# Editing a nanobody against a Bacteroidales helix-turn-helix regulator

The target is a helix-turn-helix transcriptional regulator from Bacteroidales: MEHKDLNRLKVVLAEKKKTNKWLCEQLGVNPTTVSKWCTNSSQPSVSMVFKVMEVLDVNIGQVINIPKKHSCKTVSHR

The starting binder is a nanobody, numbered sequentially rather than by an antibody scheme: QLQLVESGGGLVQAGGSLRLSCTASGSIGVAGWFRQGPGKEREFVAYISSSGGNTYYADSVKGRFTISRDNAKNTLYLQMNSLKSEDTAVYYCAALDLGSPRRDLVWGKGTRVTVSS

Every structure and every effect on binding here is a computational prediction, not a measurement.

## The margins of the interface

Binder Arg103 lies in the long third loop and grazes the target's Lys51, Glu54 and Val55. Does Arg103→His reduce affinity? No, predicted affinity stays about the same, and the starting design remains the running best. Histidine keeps only a faint contact with Lys51, suggesting that arginine's longer reach adds little at this stage.

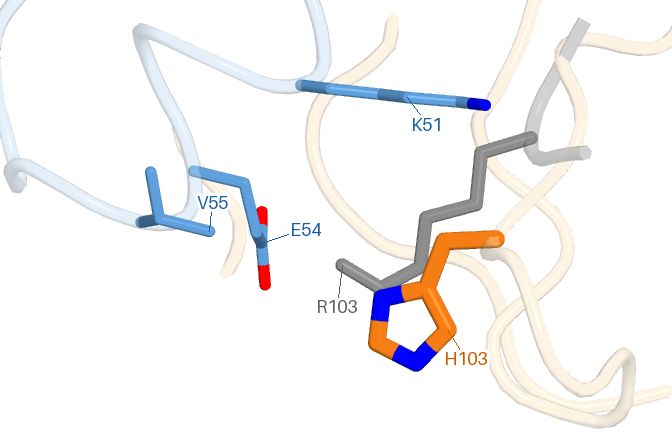
Arg103→His is shown with the old side chain gray, the new one orange, and target residues Lys51, Glu54 and Val55 blue. These views use one predicted model apiece and draw its polar contacts as dashes; a bond that most other predictions lack is treated as absent in the text.

Binder Thr55 has no lasting contact with the target. What happens if we go with Thr55→Asp? Predicted binding is roughly unchanged, so threonine stays. Aspartate finds no partner either, and its charge is probably too far away to matter.

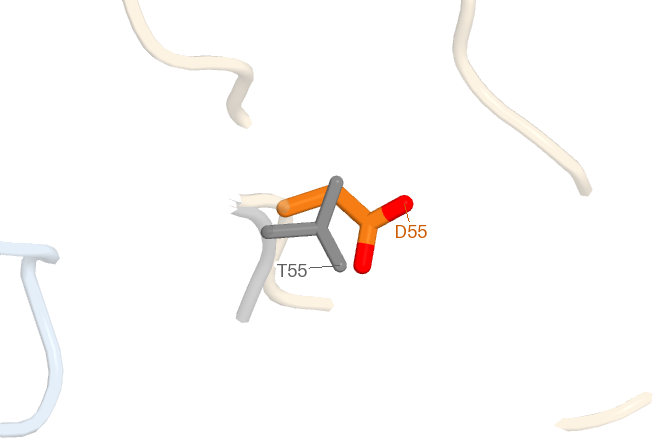
Thr55→Asp is shown, with no target residue near enough to draw.

Back at binder Arg103, on the fringe of target Lys51, Glu54 and Val55, does Arg103→Ser push affinity up or down? Neither, the prediction suggests, and the edit is set aside. The binder shifts its pose, and serine just brushes Lys51. Even a small side chain seems tolerable here.

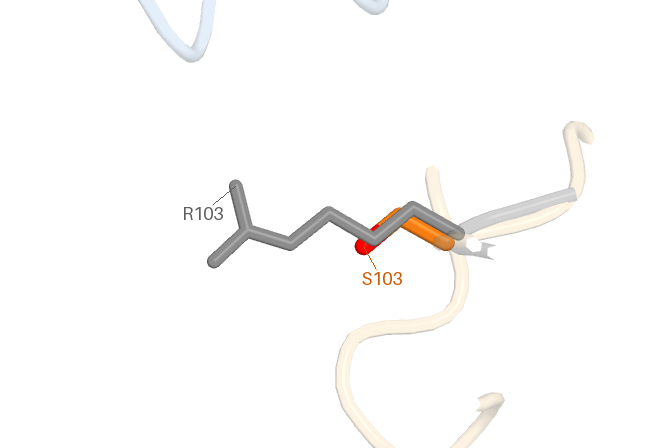
Arg103→Ser is shown with the old binder laid onto the new pose and no target residue within drawing range.

## Around target Met53 and the neighbouring loop

Binder Val30 rests against target Phe50, Met53 and Glu54, with a backbone hydrogen bond to Glu54, while Arg103 remains peripheral. Is Val30→Leu/Arg103→Tyr a gain, a loss or neutral? Neutral, as computed, so the pair is not carried forward. Leucine keeps the hydrogen bond and the packing with Phe50 and Met53, while tyrosine settles against target Glu54 and Val55. This candidate cannot tell us whether both edits are silent or their effects cancel.

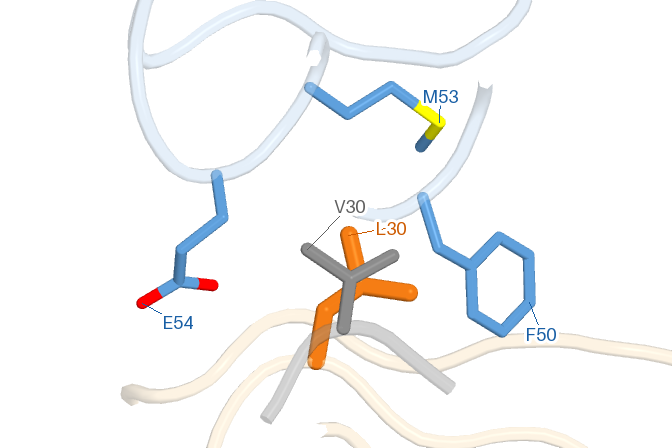
Val30→Leu appears beside target Phe50, Met53 and Glu54.

Binder Tyr47, in the framework, lies against the target's hydrophobic Met53 and Ile60. Does Tyr47→His reduce affinity? No, it raises predicted affinity greatly, and this candidate becomes the running best. Histidine contacts target Met53 and Asn59, and binder Phe44 now meets Ile60. The smaller, more polar ring may fit better beside this target loop, letting Phe44 reach its hydrophobic surface.

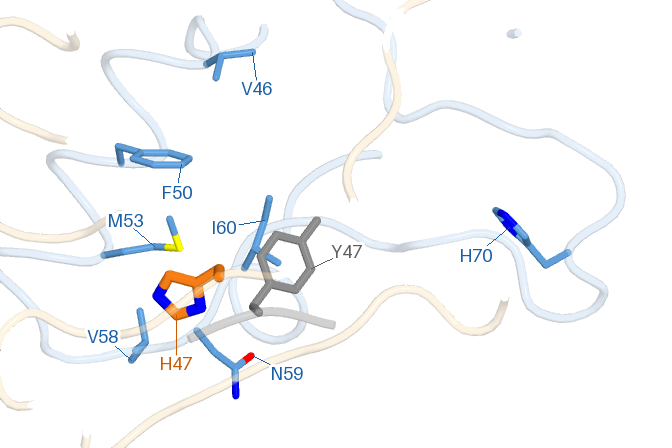
Tyr47→His is shown among target residues including Met53, Asn59 and Ile60.

## Along the target helix and out to Asp57

Binder Leu105 covers target Val46, Ser47 and Phe50, while Arg103 skims Lys51, Glu54 and Val55. What happens with Arg103→Ile/Leu105→Asp? Predicted binding gets much weaker, and both edits are dropped. The binder can no longer be placed reliably. Putting a carboxylate against valine and phenylalanine is the likelier cause, since burying a charge is costly and position 103 has tolerated other edits, but the two effects are not separated.

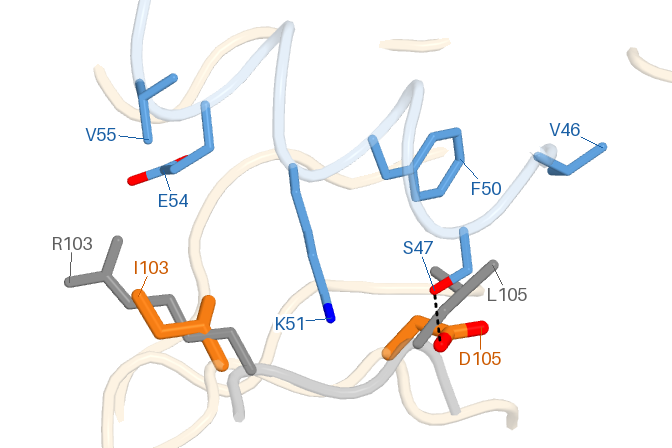
Arg103→Ile/Leu105→Asp is shown with target Val46, Ser47, Phe50, Lys51, Glu54 and Val55.

Binder Ser49 and Asn54 both lightly touch target Asp57, and Asn54 also skirts target Val58, Asn59 and Gln62. Does Ser49→Phe/Asn54→Asp move affinity up or down? In neither direction, by the prediction, so the running best stands.

Phenylalanine lies along Asp57, Val58 and Asn59, but the new aspartate brings a like charge close to Asp57. Elsewhere, binder Leu105 gains a backbone hydrogen bond to target Ser47 and binder Trp107 reaches target Val46, while binder Val30 loses its packing with target Met53 and its hydrogen bond to Glu54. The gains and costs plausibly offset each other.

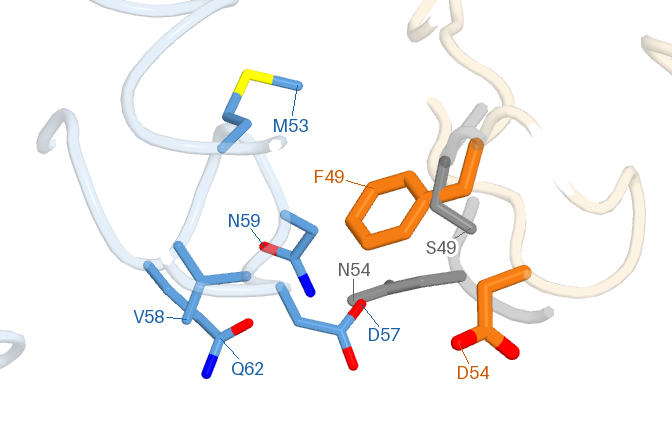
Ser49→Phe/Asn54→Asp appears with target Met53, Asp57, Val58, Asn59 and Gln62.

## Facing target Phe50

Binder Gly32 makes only glancing contact with target Phe50. Would you call Gly32→Leu a gain, a loss or neutral? A large predicted loss, so glycine stays. No dependable pose emerges. Leucine ordinarily suits an aromatic neighbour, but the lack of a side chain here may be what leaves room for Phe50.

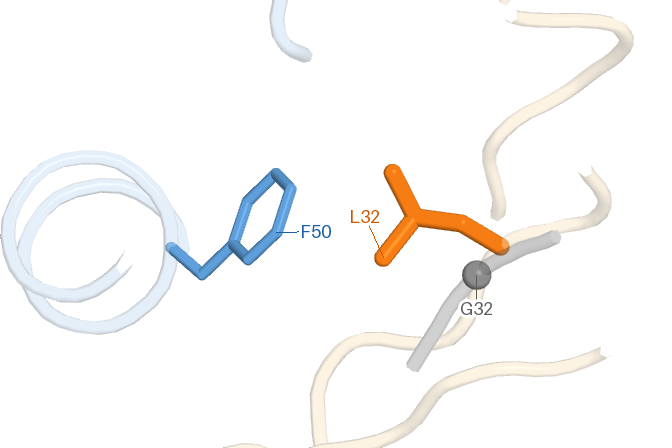
Gly32→Leu is shown next to target Phe50.

Binder Val30 contacts target Phe50, Met53 and Glu54, and binder Leu96 sits against Phe50, Lys51 and Glu54. Does Val30→Lys/Leu96→Asp reduce affinity? Yes, predicted affinity falls sharply, and the pair is discarded. The binder's placement becomes uncertain. Although lysine could in principle pair with Glu54, and aspartate with Lys51, both edits replace hydrophobic cover for Phe50 with charge. That probably outweighs any pairing, though neither edit can be blamed individually.

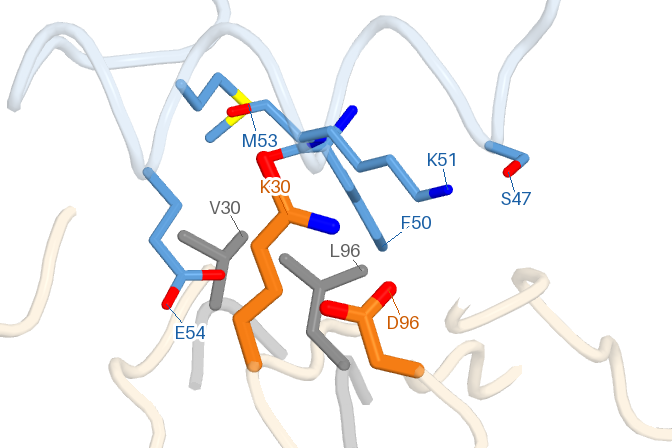
Val30→Lys/Leu96→Asp is shown with target Ser47, Phe50, Lys51, Met53 and Glu54.

Binder Val30 therefore still meets target Phe50 and Met53 and hydrogen-bonds through the backbone to Glu54. What happens with Val30→Leu alone? Predicted binding improves, and leucine joins His47 in the running best.

Leucine contacts the same residues, without the hydrogen bond. Binder Leu105 gains a backbone hydrogen bond to target Ser47, and binder Trp107 meets target Val46, so the longer side chain may seat the binder better along the helix. The earlier, neutral candidate with Leu30 also carried Tyr103 and Tyr47, either of which might have masked the benefit.

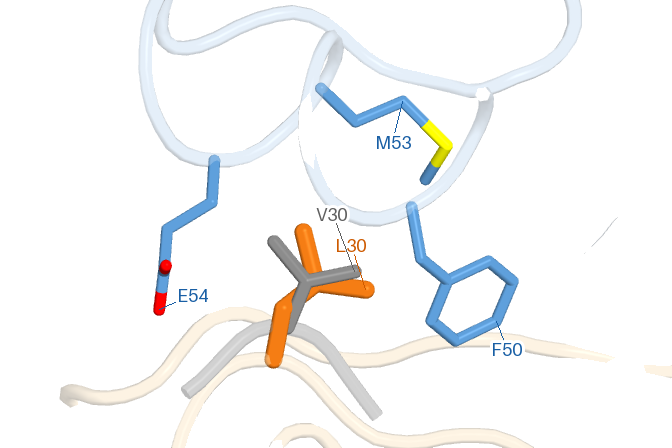
Val30→Leu is drawn with target Phe50, Met53 and Glu54.

Binder Leu96 nestles against target Phe50, Lys51 and Glu54. Which way does Leu96→Tyr push affinity? Far down, in the prediction, and leucine is retained. There is no trustworthy pose to inspect, but a rigid ring tipped with a hydroxyl may be too bulky or polar here. Together with the Asp96 candidate, this suggests a preference for a medium-sized hydrophobic side chain.

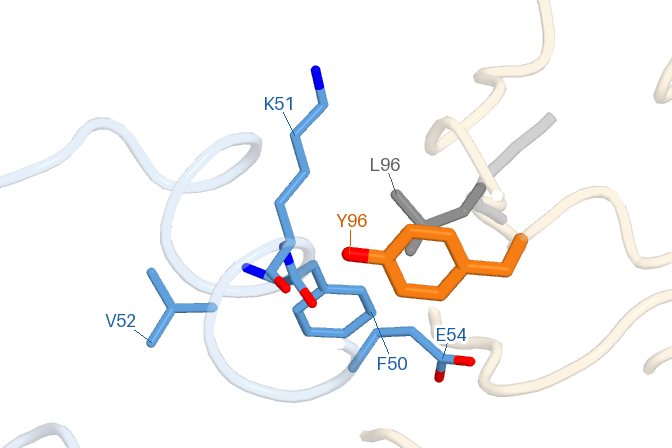
Leu96→Tyr appears beside target Phe50, Lys51, Val52 and Glu54.

Return to binder Gly32, just within reach of target Phe50. Is Gly32→Glu a gain, a loss or neutral? A heavy computed loss, leaving the running best unchanged. Again the complex has no reliable arrangement. Since both hydrophobic leucine and charged glutamate fare badly, lack of space is the simplest explanation.

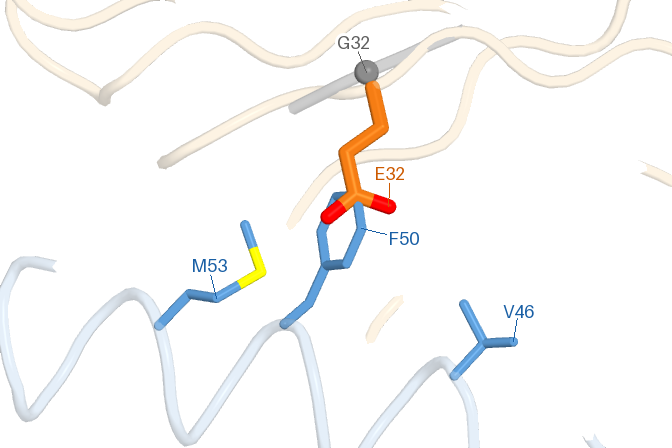
The Gly32→Glu variant is laid onto the earlier design's pose, with target Val46, Phe50 and Met53.

## The target's charged side chains

Binder Asp104 forms a salt bridge with target Lys51. Does Asp104→Gly reduce affinity? Yes, modelled affinity drops, so aspartate stays. Glycine only brushes target Ser47 and Lys51. Losing the charge pair is the likely cause, and glycine may also loosen the loop.

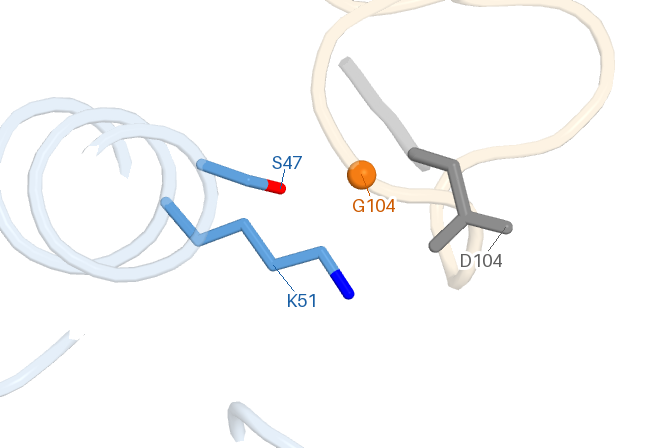
Asp104→Gly is shown with target Ser47 and Lys51.

Binder Asn54 grazes target Asp57, while binder Gly99 has no consistent target contact. What happens if we choose Asn54→Arg/Gly99→Ser? Predicted binding improves, and both edits enter the running best. Arginine forms a salt bridge with Asp57, whereas serine finds no partner. The bridge is an appealing explanation, and fits the lack of gain in the candidate with aspartate at this position. Still, serine could help by shaping its loop, so the credit belongs to the pair.

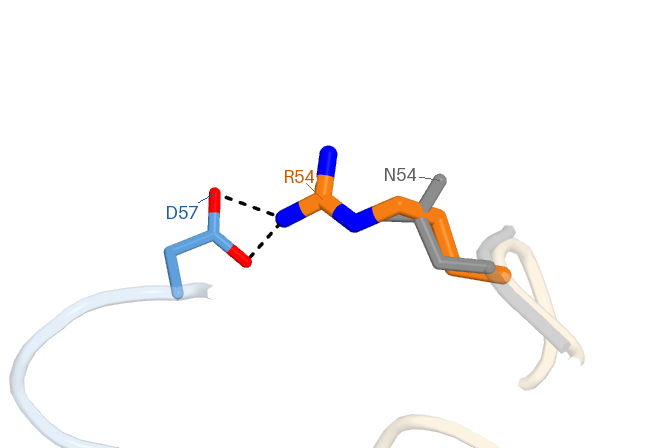
Asn54→Arg appears beside target Asp57.

Binder Gly29 sits at the edge of contact with target Glu54. Does Gly29→Arg send affinity up or down? Steeply down, as predicted, and the edit is rejected. Arg29 does form a salt bridge with Glu54, but binder Arg103 loses the bridge it has by now made to that residue. The edit thus trades one charge pair for another. That alone hardly explains so large a drop; crowding or the loss of glycine's backbone freedom may contribute.

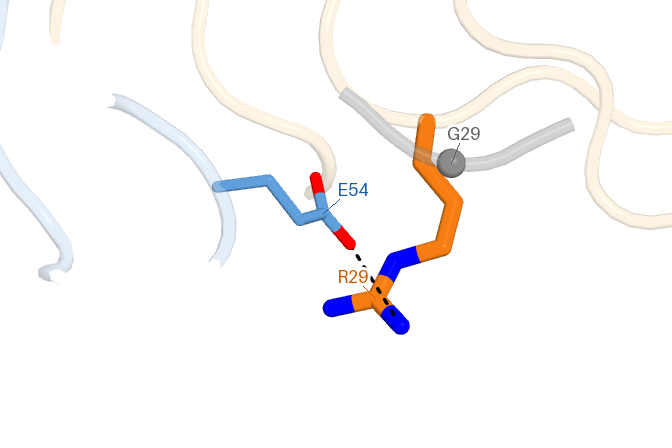
Gly29→Arg is shown next to target Glu54.

## Beside target Val46 and Ser47

Binder Leu105 lies across target Val46, Ser47 and Phe50, with a backbone hydrogen bond to Ser47. Is Leu105→Ala a gain, a loss or neutral? A large predicted loss, so leucine stays. Alanine preserves both interactions with Ser47 but no longer reaches Val46 or Phe50. Hydrophobic coverage therefore seems to be leucine's main contribution, which also fits the poor showing of the Asp105 candidate.

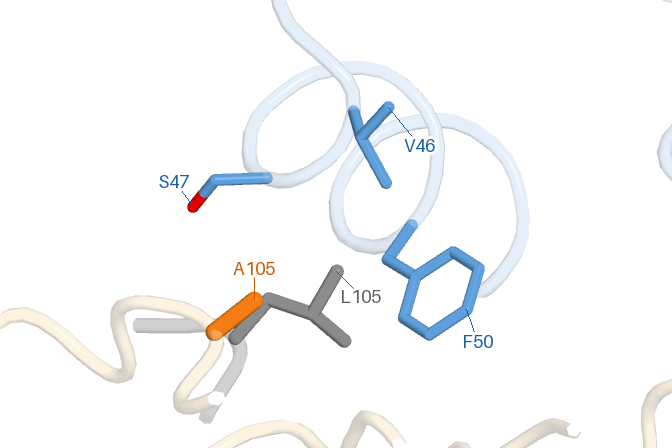
Leu105→Ala is drawn with target Val46, Ser47 and Phe50.

## The whole interface

The best design overall carries Val30→Leu/Tyr47→His/Asn54→Arg/Gly99→Ser: QLQLVESGGGLVQAGGSLRLSCTASGSIGLAGWFRQGPGKEREFVAHISSSGGRTYYADSVKGRFTISRDNAKNTLYLQMNSLKSEDTAVYYCAALDLSSPRRDLVWGKGTRVTVSS

It is predicted to bind far better than the starting design, with moderate confidence in the modelled interface.

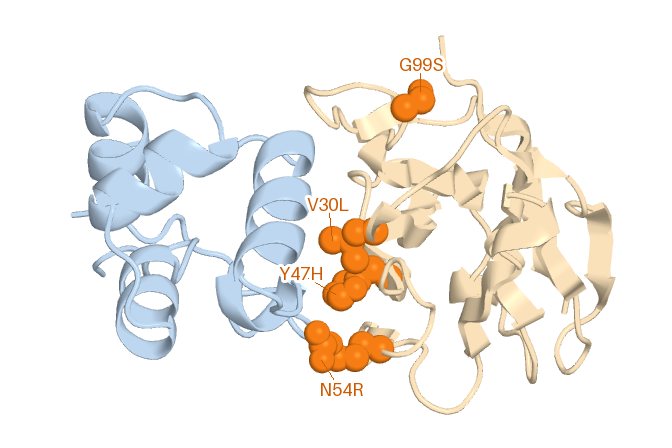
The final complex shows the target in pale blue, the binder in pale orange, and side chains that differ from the start as orange spheres.

So what does this target want from a binder? The predictions favor closely fitted hydrophobic cover for its Val46, Phe50 and Met53, supplied by binder leucines at 30, 96 and 105, with Phe34 and Trp107 alongside. At the target loop bearing Asn59 and Ile60, they prefer histidine to tyrosine at binder position 47, with aromatic Phe44 and Tyr56 also making contact.

Around that core, they favor complementary charges: binder Asp104 for target Lys51, and binder Arg54, tested only together with Ser99, for target Asp57. Binder Arg103 pairs with target Glu54, although it is replaceable in the starting design.

The predictions argue for keeping glycine at binder positions 29 and 32, and against charges on the hydrophobic patch, tyrosine at 96, a shortened side chain at 105, or a new salt bridge that merely displaces an existing one.